Target, an alpha/beta hydrolase or one domain of it: MRFFSGFCFKNEEALFEPYLIKSAFCVAGFSYGAIQAFEYAFTCKERIDTLQLFSPAFFGDKNAKFKKLQTLSFTKNSDAYTQNFMQNCAYPSTFDMQPFFKKGSIEELSELLHYTWDEAHLRSLQERGVNIEVYIGEDDAIINALHVKDFFIPFATVYYLKKVGHILKN

Starting minibinder, 81 residues: MEYEKMFAIDALGVTFTVVEDIDEDKKTVVVNVFPSGEPTEEELDILFEELRKIRREYVRRNYDIKFIIHLGGEEYEVAVG

Predicted complex (target, then binder):
């Protein structure tokens, strides 16, 4: 299987061990990495049976002002932005995020904020026989869990996990 | 662990949104079905064929399962054989 890491993350596939499908035909990604996993699966010519999207980055429900303030905040003080971001990823858990931390870039942040999930591309994957799974935490402080759930139900099996946040951990 | 597993079944002119409310500790599942409109008999036949597959899988895993179809603001518990 291939795993794509999230913004500011490294080696976090270990957090998703209970859900990961360990197969040569599985592609998986977390948050920003879910976007990369989807784009890889859509363009890849090799066999893919399952695409697992963990807490996919989804900001199409946010306006331009929100996105501009995020990138400006990162530019002004990326360390403070990143620390707050990682704290929100851990919420509501008290899990120690430090082993999984990798400083992200403004380019990655801008890309994830402005990415639009293409419904035709999602449907194309379904038609190729790819099983799309989406895992969402009820208490996610990074993305709107209800909006993401509603968006993906037509294209995927959605696992809506109670009492956990962005890293799907309590 | 408690979670919801959700997906859509496209059946001709209607879509059935399926929400499985799962409690792994109690080994129980409640399957709630939400049609996008009033289903025909043929569309219900398609739905029930899929529900039987769901039932078989959960019964194999020793779960207690029940099915509820939501029509016109009412809940109908149904037997799936």
């Amino acid at each position: 299987m291939r795993f794509f890491s999230g913004f500011c993350f490294k080696n976090e596939e270990a957090l998703f061990e209970p859900y990961l499908i360990k197969s040569a035909f599985c592609v998986a990604g977390f948050s920003y990495g879910a976007i990369q996993a989807f784009e890889y699966a859509f363009t890849c010519k090799e066999r893919i049976d399952t695409l697992q999207l963990f807490s996919p980055a989804f900001f199409g429900d946010k306006n331009a002002k929100f996105k501009k303030l995020q990138t400006l905040s990162f530019t002004k003080n990326s360390d403070a932005y990143t620390q707050n971001f990682m704290q929100n990823c851990a919420y509501p858990s008290t899990f120690d995020m430090q082993p999984f931390f990798k400083k992200g870039s403004i380019e990655e942040l801008s890309e994830l904020l402005h990415y639009t999930w293409d419904e035709a591309h999602l449907r194309s994957l379904q038609e190729r026989g790819v099983n799309i799974e989406v895992y969402i935490g009820e208490d996610d402080a990074i993305i709107n869990a209800l909006h993401v759930k509603d968006f993906f139900i037509p294209f995927a099996t959605v696992y809506y996990l109670k009492k956990v946040g962005h890293i799907l951990k309590n | 662990m408690e979670y919801e597993k959700m997906f859509a079944i496209d059946a001709l002119g209607v879509t059935f949104t399926v929400v499985e409310d799962i409690d792994e500790d109690k080994k129980t599942v409640v399957v709630n079905v939400f049609p996008s409109g009033e289903p025909t008999e043929e569309e219900l036949d398609i739905l029930f064929e899929e529900l039987r597959k769901i039932r078989r899988e959960y019964v194999r895993r020793n779960y207690d399962i029940k099915f509820i179809i939501h029509l016109g603001g009412e809940e109908y518990e149904v037997a799936v054989g």

The site centred on a target strand, T157 to L161, with loop residue K162 at one end and helical K149 and I153 alongside. The binder's first strand paired with this stretch through backbone hydrogen bonds from binder E2, E4 and M6 to target K162, Y160 and V158, respectively. All structures and outcomes here were computed, with designs judged at the modelled interface, and none was measured.

## Variant 1

Modelling suggested that E4Q, K5E and F7E together greatly hindered recognition of the target. In the incumbent, E4 had rested against target Y160 and K162, K5 against T157 and Y159, and F7 had grazed I153, A156 and T157. The variant could not be placed reliably, so its contacts were unknown.

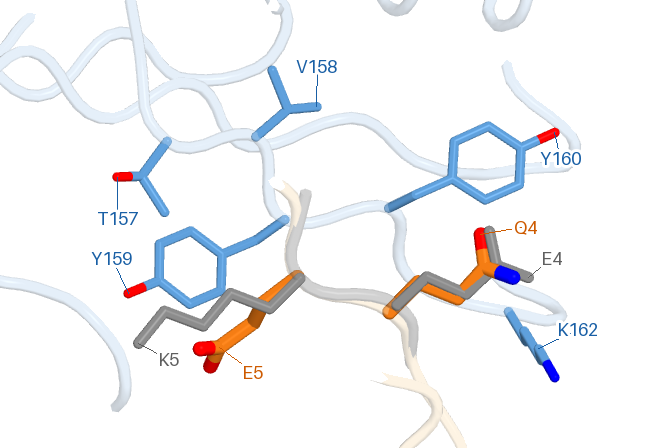
Binder edits E4Q and K5E, laid onto the earlier pose near target Y159, Y160 and K162, with old side chains gray, new ones orange and target residues blue. Dashes in these pictures mark polar contacts in a single prediction; the text follows the consensus of the predictions, so the two can differ.

## Variant 2

Benchmarked against the incumbent, the E2F, K5Q, M6A variant ranked far lower for predicted binding. No dependable complex emerged. Binder M6 had nestled among target K149, I153, V158 and Y160, and alanine may have been too small to cover that largely nonpolar patch.

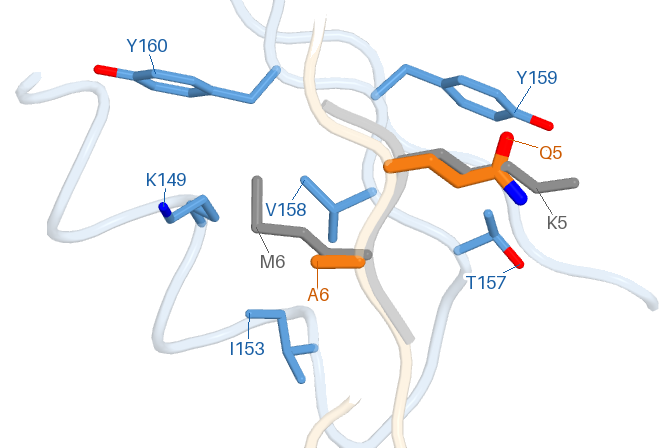
Binder edits M6A and K5Q with target K149, I153 and T157 to Y160.

## Variant 3

In brief, predicted binding with E2W, E4R and K5M was much worse. The model settled on no trustworthy arrangement. Arginine replaced an acid that had lain against target K162, so charge repulsion was one possible cause.

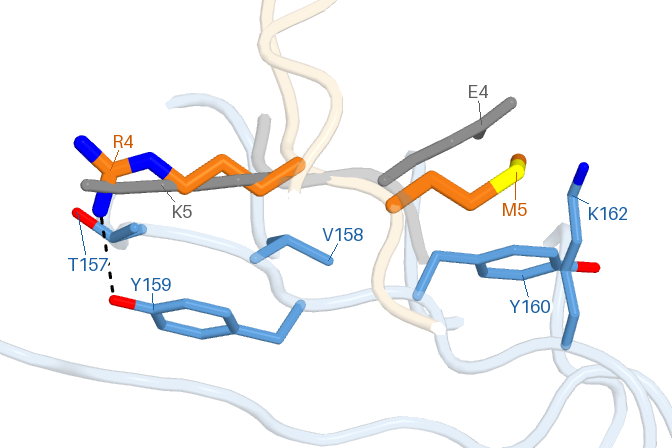
Binder edits E4R and K5M with target T157 to Y160 and K162.

## Variant 4

For K5M, M6W and D21E, the computed call was far worse. Binder D21, on the second strand, had only brushed target K162. Tryptophan may have crowded the space M6 had occupied, although the pose was too uncertain to show this.

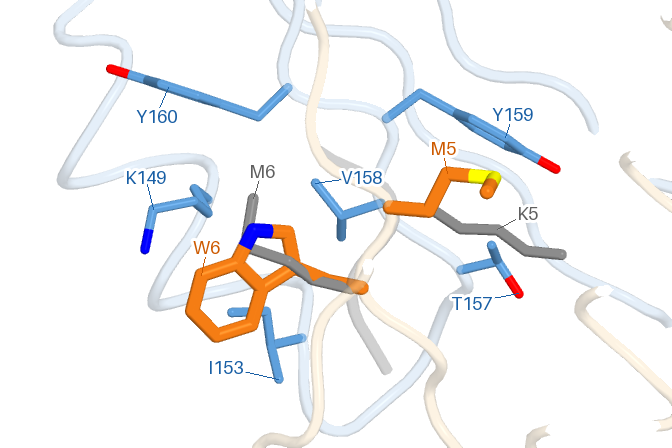
Binder edits M6W and K5M with target K149, I153 and T157 to Y160.

## Variant 5

After E2Y, Y3F and D21Y, predicted binding deteriorated. Binder F3 lay against target Y159 and L161 as Y3 had, so these contacts did not need the hydroxyl. Y2 leaned on target K162 but lost the backbone hydrogen bond, and Y21 made no lasting contact. Fraying at the end of the strand pairing may have contributed.

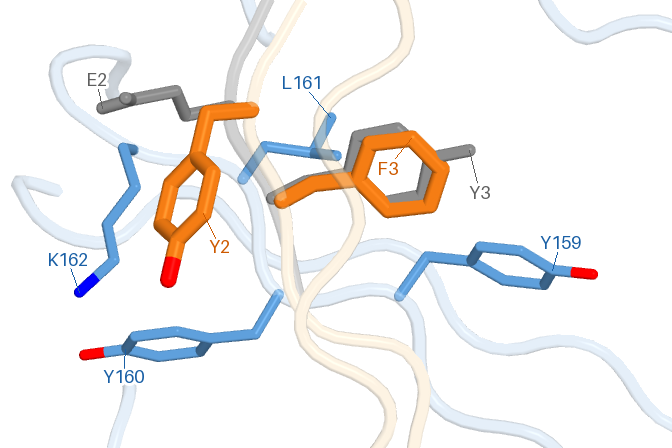
Binder edits Y3F and E2Y with target Y159 to K162.

## Variant 6

The model suggested that E4I, M6E and A8P severely hindered recognition, and it gave no reliable pose. Glutamate would bring a charge to the patch around target I153 and V158. Proline, replacing an alanine that had just reached I153, lacks a backbone NH and often distorts strands. Either could have mattered.

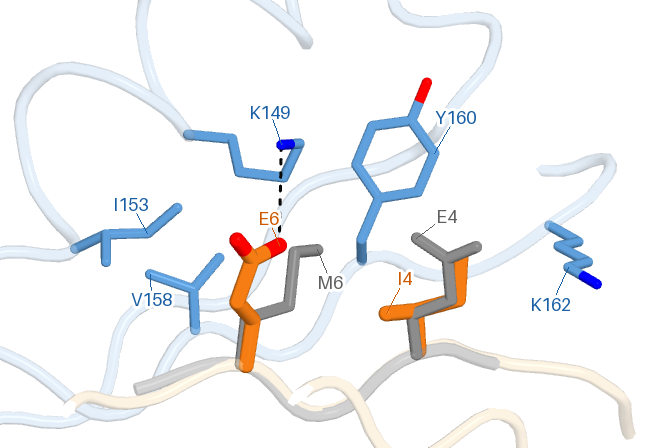
Binder edits M6E and E4I with target K149, I153, V158, Y160 and K162.

## Variant 7

Set against the incumbent, the Y3V, E4D, F7H variant ranked lower for predicted binding. Binder V3 still met target Y159 and L161, while H7 lost the faint contact with I153. D4 kept the backbone bond to target Y160 and formed a salt bridge with K162, but no longer packed against either. The new charge pair apparently did not make up for the smaller side chains.

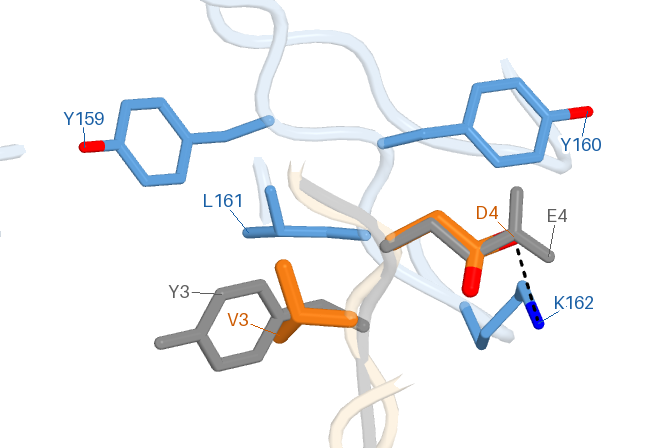
Binder edits E4D and Y3V with target Y159 to K162.

## Variant 8

The one-word prediction for E4M, K5I and F7H was worse. Binder M4 reproduced the contacts of E4, and H7 remained peripheral. I5 touched target Y159 but not T157, and the unedited binder Y3 lost its packing on Y159. Poorer coverage of this face of the target strand was a plausible explanation.

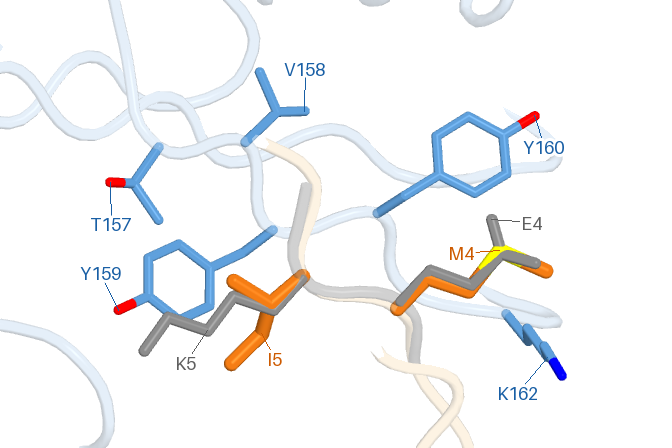
Binder edits E4M and K5I with target T157 to Y160 and K162.

## Variant 9

E2F, E4Q and F7W drew a computed call of worse. Like tyrosine before it, binder F2 rested on target K162 without the backbone bond. Q4 stayed hydrogen-bonded to the backbone of target Y160 but stopped packing against that residue. Despite its bulk, W7 only skimmed the surface, as F7 had.

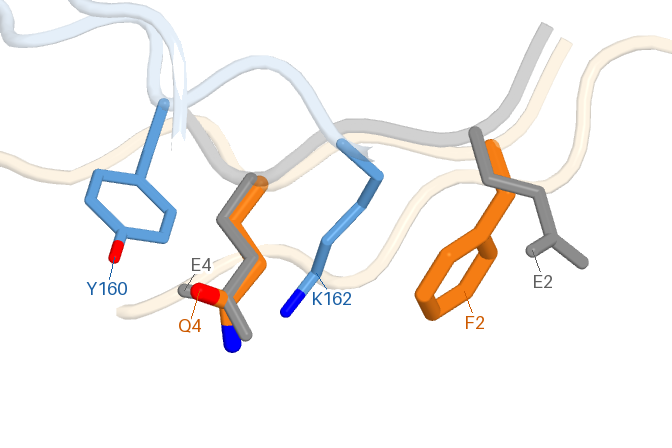
Binder edits E4Q and E2F with target Y160 and K162.

## Variant 10

With E2K, Y3F and E4N, modelled binding declined. Binder F3 again preserved the contacts of Y3. K2 lost its backbone bond and scarcely reached target K162, while N4 retained only the backbone bond to Y160. Removing both acids and adding a lysine probably suited the positive K162 poorly.

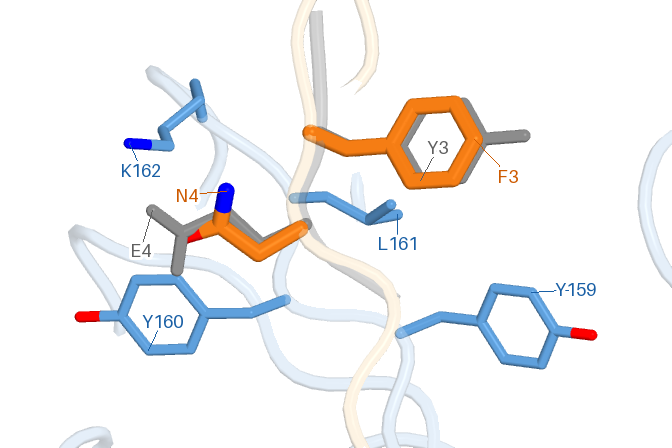
Binder edits Y3F and E4N with target Y159 to K162.

## Variant 11

Modelling indicated that Y3Q, E4K and A8G sharply impaired recognition. The binder's position was left unresolved. The edits removed a ring from beside target Y159 and L161, put a positive charge near K162 and introduced a flexible glycine into the strand, and their effects could not be separated.

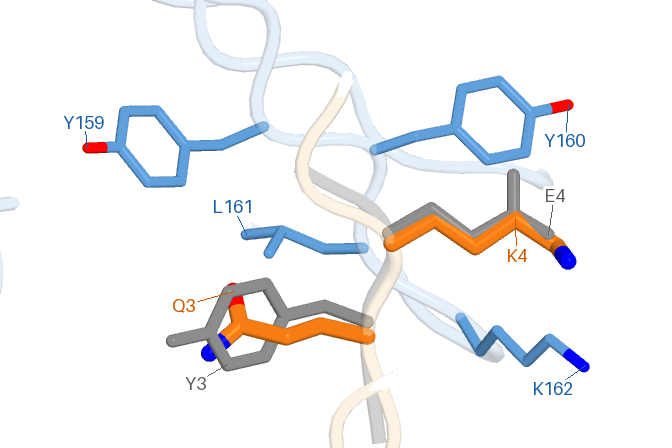
Binder edits E4K and Y3Q with target Y159 to K162.

## Variant 12

Compared with the incumbent, the E4I, K5Y, M6E variant ranked far lower for predicted binding, with no credible pose. It shared E4I and M6E with variant 6 but lacked the proline, which cast suspicion on that pair without singling out either edit.

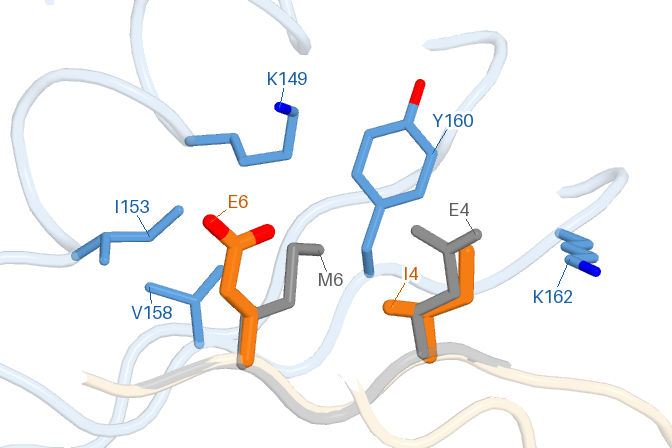
Binder edits M6E and E4I, laid onto the earlier pose, with target K149, I153, V158, Y160 and K162.

## Variant 13

In a word, predicted binding with M6L, A8V and D10R was better. Binder L6 gave up contact with target Y160 but kept K149, I153 and V158, including the backbone bond. V8 packed against target I153, which alanine had only grazed. Whereas D10 had made no stable contact, R10 hydrogen-bonded to the backbone of target P154. The unedited binder E4 also gained a salt bridge with target K149.

Branched nonpolar side chains suit the I153 surface, and arginine is long enough to reach a backbone carbonyl. The gain may thus have come from extending the interface, although no edit was tested alone. All three were carried forward in the new incumbent.

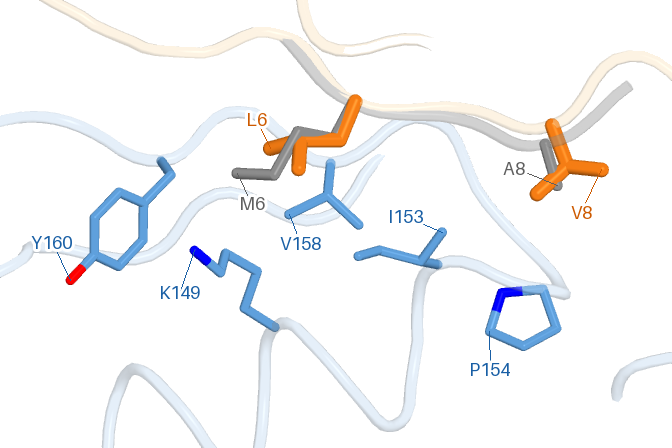
Binder edits M6L and A8V with target K149, I153, P154, V158 and Y160.

## Variant 14

For E2D, K5M and F7V, the computed call against the new incumbent was far worse. Binder F7 had only lightly touched target A156 and T157, and the variant had no dependable pose. K5M had accompanied the same outcome in variants 3 and 4, suggesting that lysine was preferred beside target T157 and Y159, though other edits were always present.

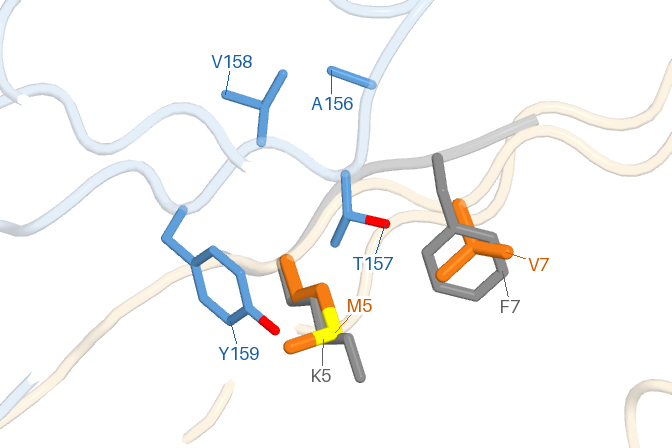
Binder edits K5M and F7V, laid onto the earlier pose, with target A156 to Y159.

## Variant 15

After A11V, V14E and G81R, predicted binding improved. These binder positions, in the first strand, second strand and terminal loop, had no persistent target contact before or after. Binder E4 regained packing against target K162, but the contacts did not reveal how the edits helped. All three were retained.

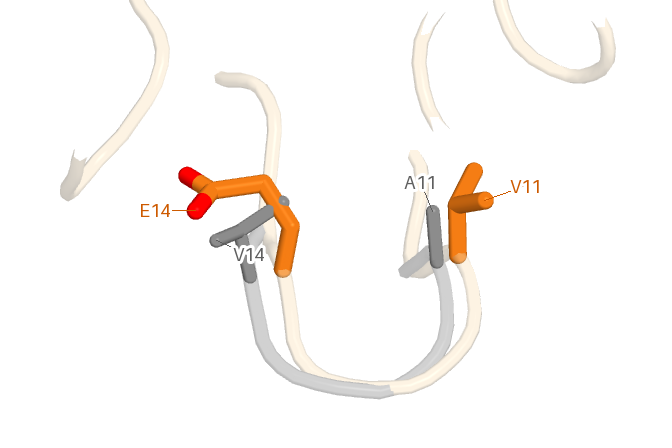
Binder edits A11V and V14E, with no target residue close enough to be drawn.

## The final design

Variant 15 was the best overall, carrying M6L, A8V, D10R, A11V, V14E and G81R. It ranked far above the start for predicted binding, and its interface was modelled with confidence.

Final sequence: MEYEKLFVIRVLGETFTVVEDIDEDKKTVVVNVFPSGEPTEEELDILFEELRKIRREYVRRNYDIKFIIHLGGEEYEVAVR

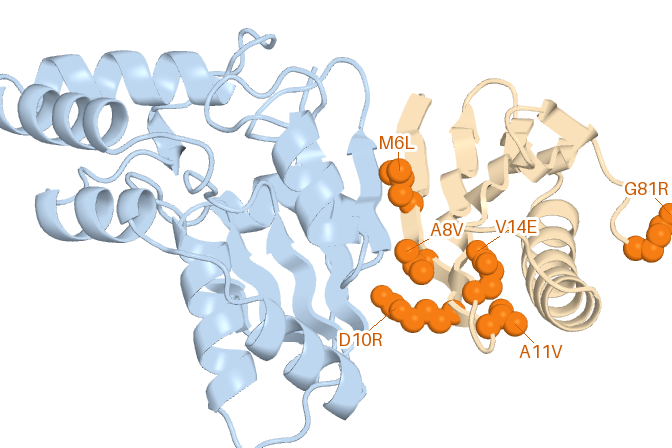
The whole final complex, with the target pale blue, the binder pale orange and side chains that differ from the start as orange spheres.

## What the target wanted

The predictions favored a binder strand paired with target K162, Y160 and V158 through the backbone of binder positions 2, 4 and 6. Glutamate suited positions 2 and 4 near the target's lysines, with E4 bridging to K149 and lying against Y160 and K162. On the strand's other face, binder Y3 covered target Y159 and L161, K5 covered T157 and Y159, and M1 added contact with L161. Medium-sized nonpolar residues, L6 and V8, suited the patch around target I153. Binder R10 reached the backbone of target P154, although it sat close to the like-charged target R123.

The predictions disfavored variants with aromatic residues or lysine at binder position 2, any tested replacement of E4 or K5, tiny, bulky or acidic residues at 6, and proline or glycine at 8. Because every variant combined several edits, these preferences remained inferences.